# Redesigning a minibinder against a deaminase-reductase domain protein

The target is a bacterial bifunctional deaminase-reductase C-terminal domain-containing protein from Actinomycetota.

Target sequence: MNRVTYYTACSLDGFLATEDDSLDWLFRQRIDEDGPMNHGAFMAGVGALVMGATTYGWVVDHGERTGEPWAYTVPTWVVTHRQFPPTENDVRFVSGSVDSWWSDVTASAGDREIWVVGGGDLAGQIADAGQLDRMLVQYAPVTLGAGRPLLPRLQDFALVDVVRNQDFVCAEYSVVR

Starting binder: GPPPDVEIELLRKRGILRVVIVDPDLSSEARDFINEIAFFRLILGMKAETAHRLLVAWFDEHGVKYRLTVYN

The predicted pose of the binder on its target:
Amino acid sequence: MNRVTYYTACSLDGFLATEDDSLDWLFRQRIDEDGPMNHGAFMAGVGALVMGATTYGWVVDHGERTGEPWAYTVPTWVVTHRQFPPTENDVRFVSGSVDSWWSDVTASAGDREIWVVGGGDLAGQIADAGQLDRMLVQYAPVTLGAGRPLLPRLQDFALVDVVRNQDFVCAEYSVVR
Amino acid sequence: GPPPDVEIELLRKRGILRVVIVDPDLSSEARDFINEIAFFRLILGMKAETAHRLLVAWFDEHGVKYRLTVYN
Repeated sequence: MNRVTYYTACSLDGFLATEDDSLDWLFRQRIDEDGPMNHGAFMAGVGALVMGATTYGWVVDHGERTGEPWAYTVPTWVVTHRQFPPTENDVRFVSGSVDSWWSDVTASAGDREIWVVGGGDLAGQIADAGQLDRMLVQYAPVTLGAGRPLLPRLQDFALVDVVRNQDFVCAEYSVVR
Repeated sequence: GPPPDVEIELLRKRGILRVVIVDPDLSSEARDFINEIAFFRLILGMKAETAHRLLVAWFDEHGVKYRLTVYN
């Protein structure tokens, strides 16, 4: 059975981005990429990615601007009705309710973890369907006051672990059912 | 409002390499690129050295004014 993890970063007050989708406040923060709860250690166990259209738009823009190849070889599931340019990467598009495509995602991941990249509403839809197991969140030392919510749901969690990475608070929360 | 003073930090073995934007008229395209690299660096796990290389190359190509500093 796959563990399903929403792994992301946000402001101290729980926003993924400003209302105009700016991330400059996050980028100026110091983080040790080899520190506790780092991405590399997490990614080593991941068998599939799940993301929304806004998140995938950054991937497309990056490839167009830089020519850099997509770094991941595992399946990437993009939940959208939007049209995107063709790609040679393993990117799979789905739409509709989580229940209508979730089994395809789990089949593609093998025994490995499913990484819900974001955004917050998609993570919330996956939680609503009963498929979210935990959150791993890196809280940056800055408040935004408004913006794109981390998880726009009333959802109970149990704290599993918390650790410092530079000025970030890095927390693991398990979903309470 | 005031021009953005965006500091982009990279950790290296012997110190922190920092890209400091000093361009008072940063274009919307440059801001979009900074946000994109921030997303890859902080969310998708792009290595600091890769983020530095891509930012510097893009800034050089597009005439964005920046400084490189190193501190321990």

All structures and binding outcomes here are a model's predictions, not measurements.

## Asp32Gly/Tyr71Ala

Asp32, in the binder's first helix, only grazes target Trp58 and Arg65, while Tyr71, in its third strand, has no lasting contact with the target.

Predicted binding is about the same, so the starting design remains the running best. Neither new residue engages the target, which suggests that the old side chains contribute little.

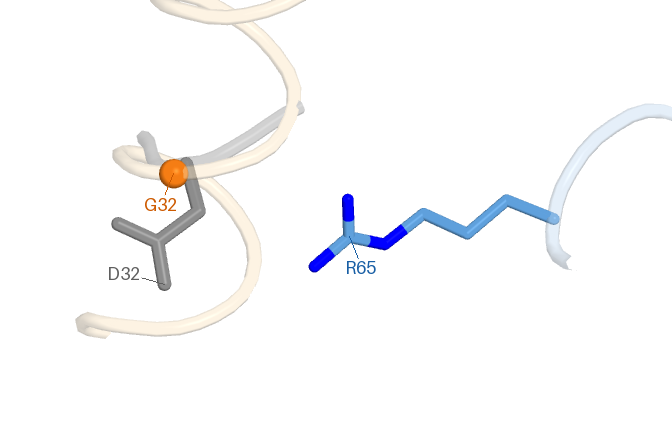
Asp32Gly beside target Arg65, with the old side chain in gray, the new residue in orange and the target in blue. Throughout, dashed lines are the polar contacts of just the one model drawn; only those that persist from model to model count as bonds in the text.

## Asp32Ile/Asn35Trp/Gly45Gln

Binder Asn35, in helix 1, lies against target Ser22 and Trp58 and hydrogen bonds to the backbone of Leu23. Binder Asp32 is peripheral, and loop residue Gly45 brushes target His39 and Tyr72.

This mutant is predicted to bind far more weakly. Trp35 bonds to the backbone of target Thr18 instead, Gln45 meets target His39, and Ile32 stays peripheral. Binder Ala38 and Phe39 both lose target Leu23, so the bulky indole may unseat the helix, though it is not tested alone.

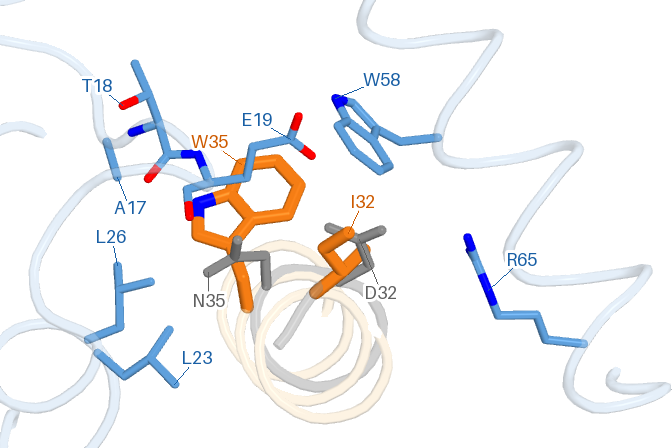
Asn35Trp and Asp32Ile, with target Thr18, Glu19, Leu23, Leu26, Trp58 and Arg65.

## Phe40Leu/Ile43His/Leu54Ser

In binder helix 1, Phe40 contacts target Val59, His62 and Trp70, and Ile43 contacts target Thr8 and Ala9. Leu54, in helix 2, rests on target Thr66 and Glu68.

By the model, the mutant is less likely to bind. His43 hydrogen bonds to target Thr8 and the Leu16 backbone, but Leu40 misses target Trp70 and Ser54 hardly reaches the surface. The new bonds may not repay the cost of burying a polar ring and giving up hydrophobic contact.

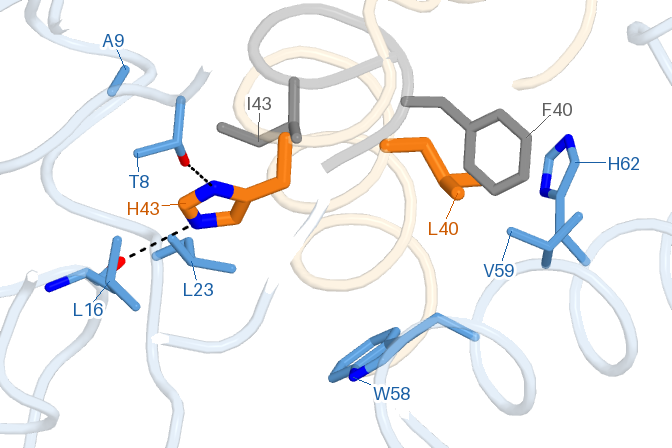
Ile43His and Phe40Leu, with target Thr8, Ala9, Leu16, Val59 and His62.

## Leu42Pro

Leu42, late in binder helix 1, sits against target Leu26 and Phe27.

Much weaker binding is predicted. Pro42 keeps only target Leu26, and binder Leu44 loses its backbone hydrogen bond to target His39. Proline lacks an amide hydrogen and probably distorts this end of the helix.

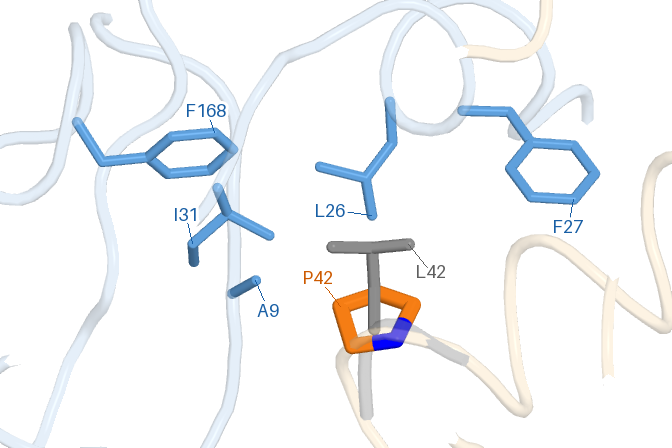
Leu42Pro, with target Ala9, Leu26, Phe27, Ile31 and Phe168.

## Glu36Met

Glu36, in binder helix 1, touches target Trp58, hydrogen bonds to His62 and forms a salt bridge with Arg65.

The model sees little difference, and the change is not kept. Met36 lies along target Asp61, His62 and Arg65. Its packing may make up for polar bonds that are often worth little when water competes for them.

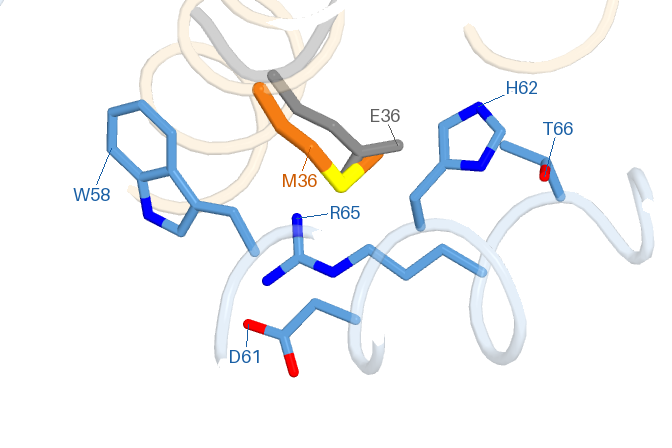
Glu36Met, with target Trp58, Asp61, His62 and Arg65.

## Phe40Met/Leu42Phe

In the running best, still the starting design, Phe40 touches target Val59, His62 and Trp70, and Leu42 touches target Leu26 and Phe27.

The mutant is predicted to bind more tightly and becomes the running best. Phe42 keeps both of leucine's partners and adds target Ile31 and Phe168, whereas Met40 retains only target His62. Better filling of the hydrophobic pocket by Phe42 is a plausible reason, but the two changes are not separated.

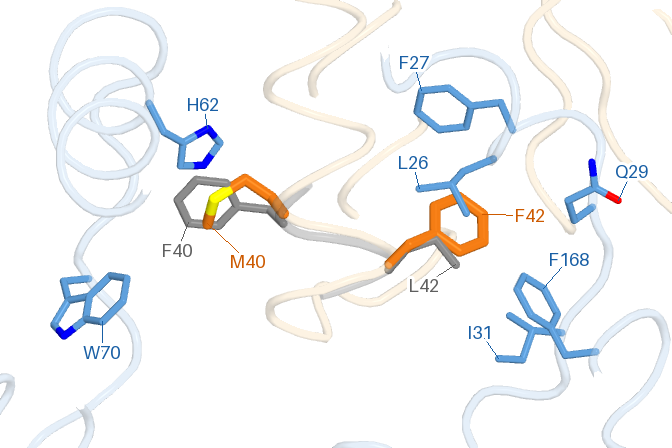
Leu42Phe and Phe40Met, with target Leu26, Phe27, Ile31, His62, Trp70 and Phe168.

## Ile37Met/Arg41Tyr/His52Ala

In binder helix 1, Ile37 contacts target Phe27 and Arg41 pairs with target Glu33. His52, in helix 2, has no stable target partner.

By the model, this mutant is more likely to bind, and all three changes are carried forward. Tyr41 trades the salt bridge for contact with target Phe27 and Ile31. Met37 stays on Phe27, and Ala52 remains off the interface. Covering more of this nonpolar patch may be worth more than the charge pair.

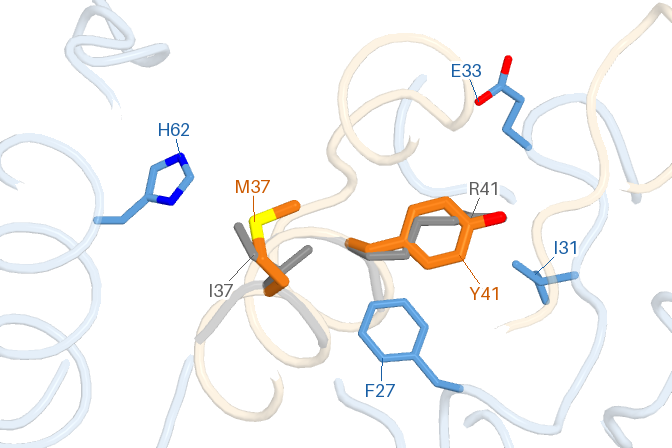
Arg41Tyr and Ile37Met, with target Phe27, Ile31, Glu33 and His62.

## Met37Ile/Tyr41Arg/Ala52Lys

Binder Met37 and Tyr41, both on target Phe27, revert to their starting identities, while the noncontacting Ala52 becomes lysine.

Predicted binding is weaker than for the running best. Arg41 regains target Glu33 but leaves Phe27 and Ile31. Ile37 still meets target Phe27, and Lys52 finds no partner. This supports a role for the ring at position 41 without isolating it.

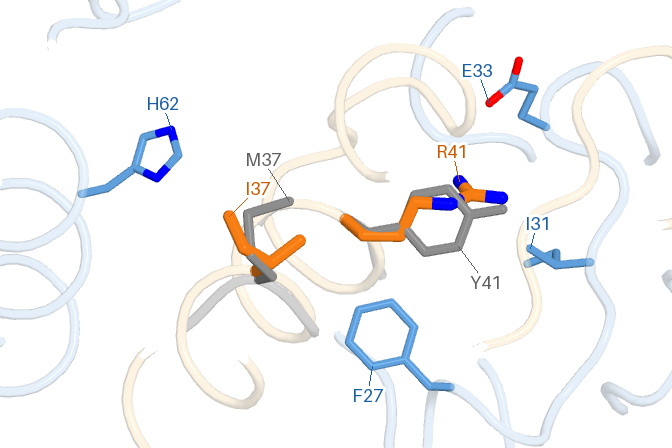
Tyr41Arg and Met37Ile, with target Phe27, Ile31, Glu33 and His62.

## Ile16Gln/Glu29Tyr/Glu36Arg

Ile16, in binder strand 2, leans on target Arg30. In helix 1, Glu29 skims target Arg65, and Glu36 bonds to target His62 and Arg65.

The model makes this mutant less likely to bind. Gln16 loses its contact, while Tyr29 settles on target Arg65. Arg36 pairs with target Asp61 but also brings positive charge close to Arg65. That repulsion, the lost strand contact, or both could be responsible.

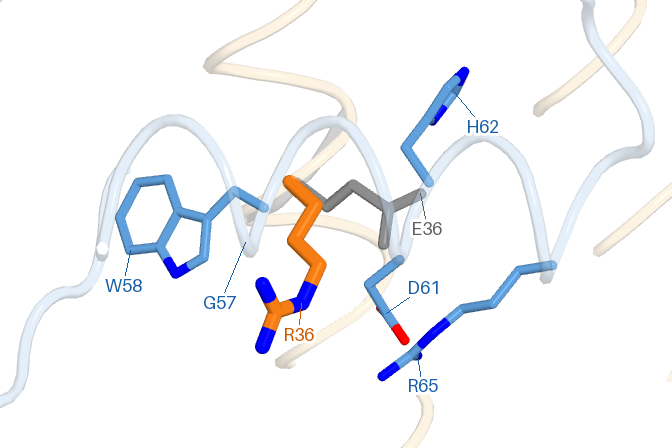
Glu36Arg, with target Trp58, Asp61, His62 and Arg65.

## Phe33Trp/Arg53Ala

Phe33, in binder helix 1, lightly touches target Arg65 and Thr66. Arg53, in helix 2, forms a salt bridge with target Glu68.

Predicted binding hardly moves, and the running best stands. Trp33 lies against target His62, Arg65 and Thr66, while Ala53 loses the bridge. The effects may cancel, or both may be small.

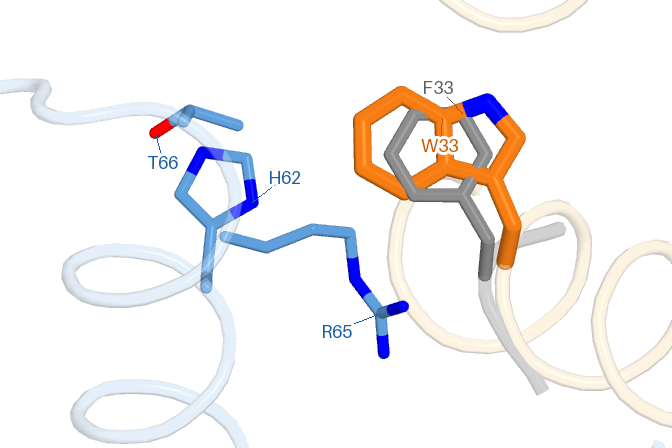
Phe33Trp, with target His62, Arg65 and Thr66.

## Tyr41Phe/Leu54Tyr

Binder Tyr41 covers target Phe27 and Ile31, and binder Leu54 contacts target Thr66 and Glu68.

The mutant is predicted to bind more weakly. Phe41 keeps the same partners. Tyr54 adds a hydrogen bond to target Glu68, which loses its salt bridge to binder Arg53. The larger residue at 54 may disturb this edge, or the hydroxyl at 41 may matter; the contacts do not settle which.

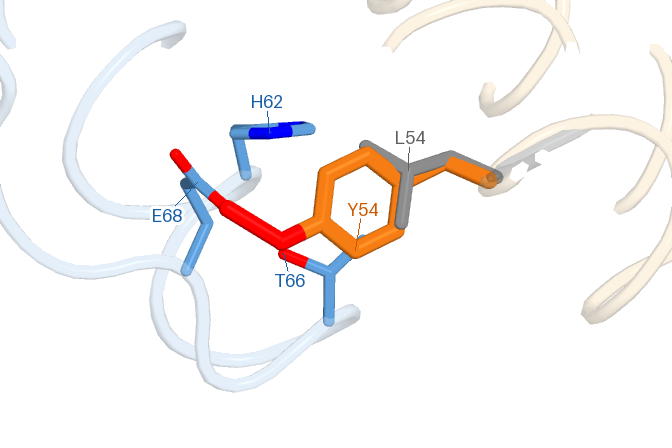
Leu54Tyr, with target His62, Thr66 and Glu68.

## Glu36Tyr/Ala38Trp/Leu54Tyr

Ala38, in binder helix 1, fits against target Leu23 and Phe27. Binder Glu36 bonds to target His62 and Arg65, and binder Leu54 meets target Thr66 and Glu68.

Binding is far less likely, by the model. Trp38 adds target Leu26, Tyr36 swaps its polar bonds for packing on target Trp58, Val59 and His62, and Tyr54 keeps only target Glu68. Three larger rings probably crowd surfaces that already fit closely.

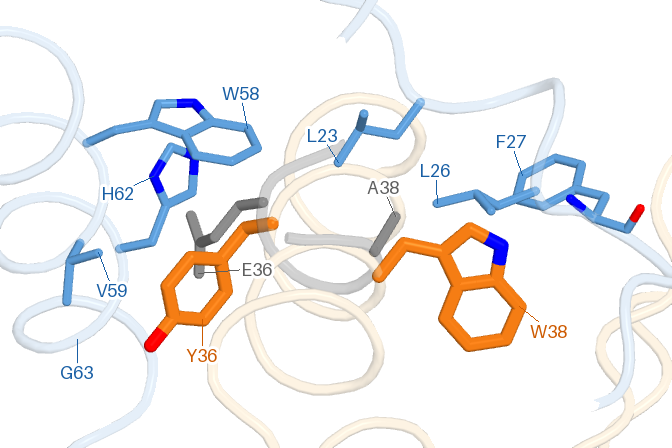
Glu36Tyr and Ala38Trp, with target Leu23, Leu26, Phe27, Trp58, Val59 and His62.

## Met40Phe/Phe42Leu

Binder Met40 touches target His62, and binder Phe42 sits among target Leu26, Phe27, Ile31 and Phe168. Both return to their starting identities.

This mutant is predicted to bind much more weakly. Phe40 recovers target Val59 and Trp70, but Leu42 holds only target Leu26. The regained contacts apparently cannot compensate for an underfilled pocket.

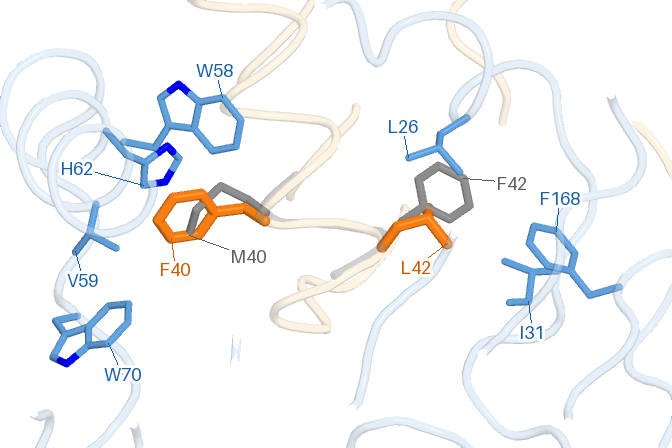
Phe42Leu and Met40Phe, with target Leu26, Ile31, Val59, His62, Trp70 and Phe168.

## Asp23Asn

Binder Asp23 lies in a loop and makes no persistent contact with the target.

Tighter binding is predicted, making this mutant the running best. Asn23 does not engage the target either. Elsewhere, binder Arg14 pairs with target Asp32 and binder Leu17 reaches target Phe27, while binder Ile8 and Leu11 lose contacts. Removing a charge may shift how the strands sit, but no direct contact explains the gain.

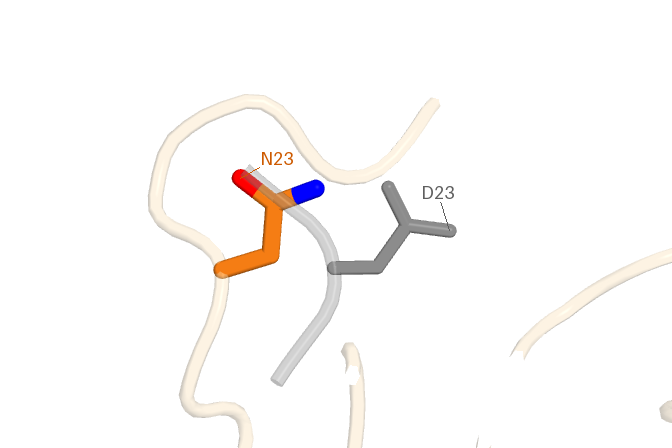
Asp23Asn, with the old binder laid onto the new pose and no target residue near enough to draw.

## Phe39Leu

Phe39, in binder helix 1, contacts target Leu23, Thr55 and Trp58.

By the model, binding is about as likely as before, and Phe39 stays. Leu39 touches only target Trp58, suggesting that the other two contacts add little.

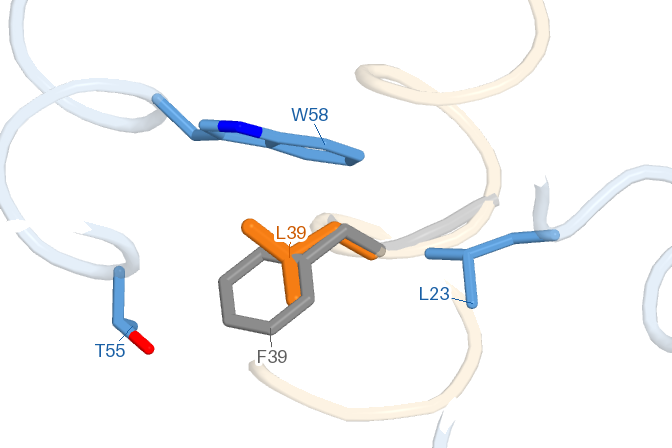
Phe39Leu, with target Leu23, Thr55 and Trp58.

## Ala38Thr/Phe39Thr/Arg53Tyr

Binder Ala38 faces target Leu23 and Phe27, binder Phe39 spans target Leu23, Thr55 and Trp58, and binder Arg53 pairs with target Glu68.

The model predicts weaker binding. Thr38 adds target Leu26, Thr39 keeps only target Trp58, and Tyr53 has no partner. Binder Ile34 and Met37 also lose target Phe27. Threonine is polar and β-branched, so two in a row may unsettle this hydrophobic helical face.

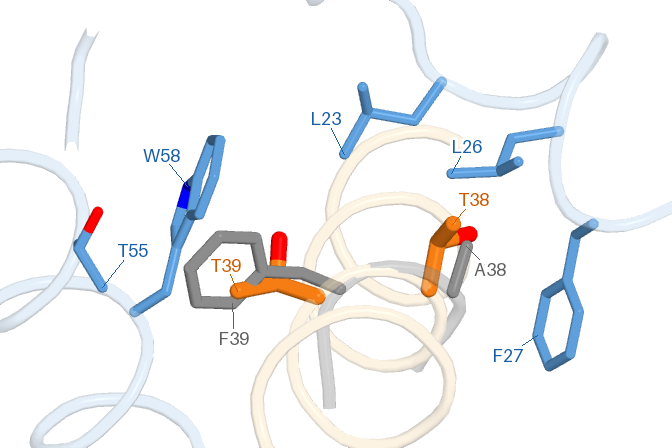
Ala38Thr and Phe39Thr, with target Leu23, Leu26, Phe27, Thr55 and Trp58.

## The final design: Asp23Asn/Ile37Met/Phe40Met/Arg41Tyr/Leu42Phe/His52Ala

The overall best carries these six changes. It is predicted to bind far more tightly than the starting design, with a confidently modelled interface.

Final binder: GPPPDVEIELLRKRGILRVVIVNPDLSSEARDFINEMAFMYFILGMKAETAARLLVAWFDEHGVKYRLTVYN

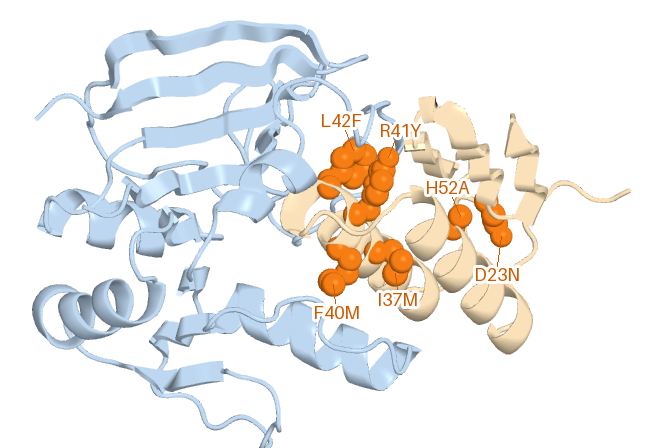
The final complex, with the target in pale blue, the binder in pale orange and the changed side chains as orange spheres.

## What this target wants from a binder

The predictions favor a hydrophobic helical face over target Leu26, Phe27, Ile31 and Phe168. Binder helix 1 supplies it through aromatic Tyr41 and Phe42, nonpolar Ile34 and Met37, and a small Ala38, with Met40 reaching target His62. Since the changes on this helix arrive in groups, their individual shares remain uncertain.

Around that core, the favored binder keeps a compact Asn35 bonded to the target backbone and aliphatic side chains at 43 and 54. Position 39 accepts phenylalanine or leucine, and position 36 glutamate or methionine. Off the interface, asparagine is preferred to aspartate at binder position 23.

The predictions most directly disfavor proline at 42. With less certainty, because the changes come in combination, they also argue against tryptophan at 35 or 38, arginine or tyrosine at 36, tyrosine at 54, and polar replacements along the binder's hydrophobic face.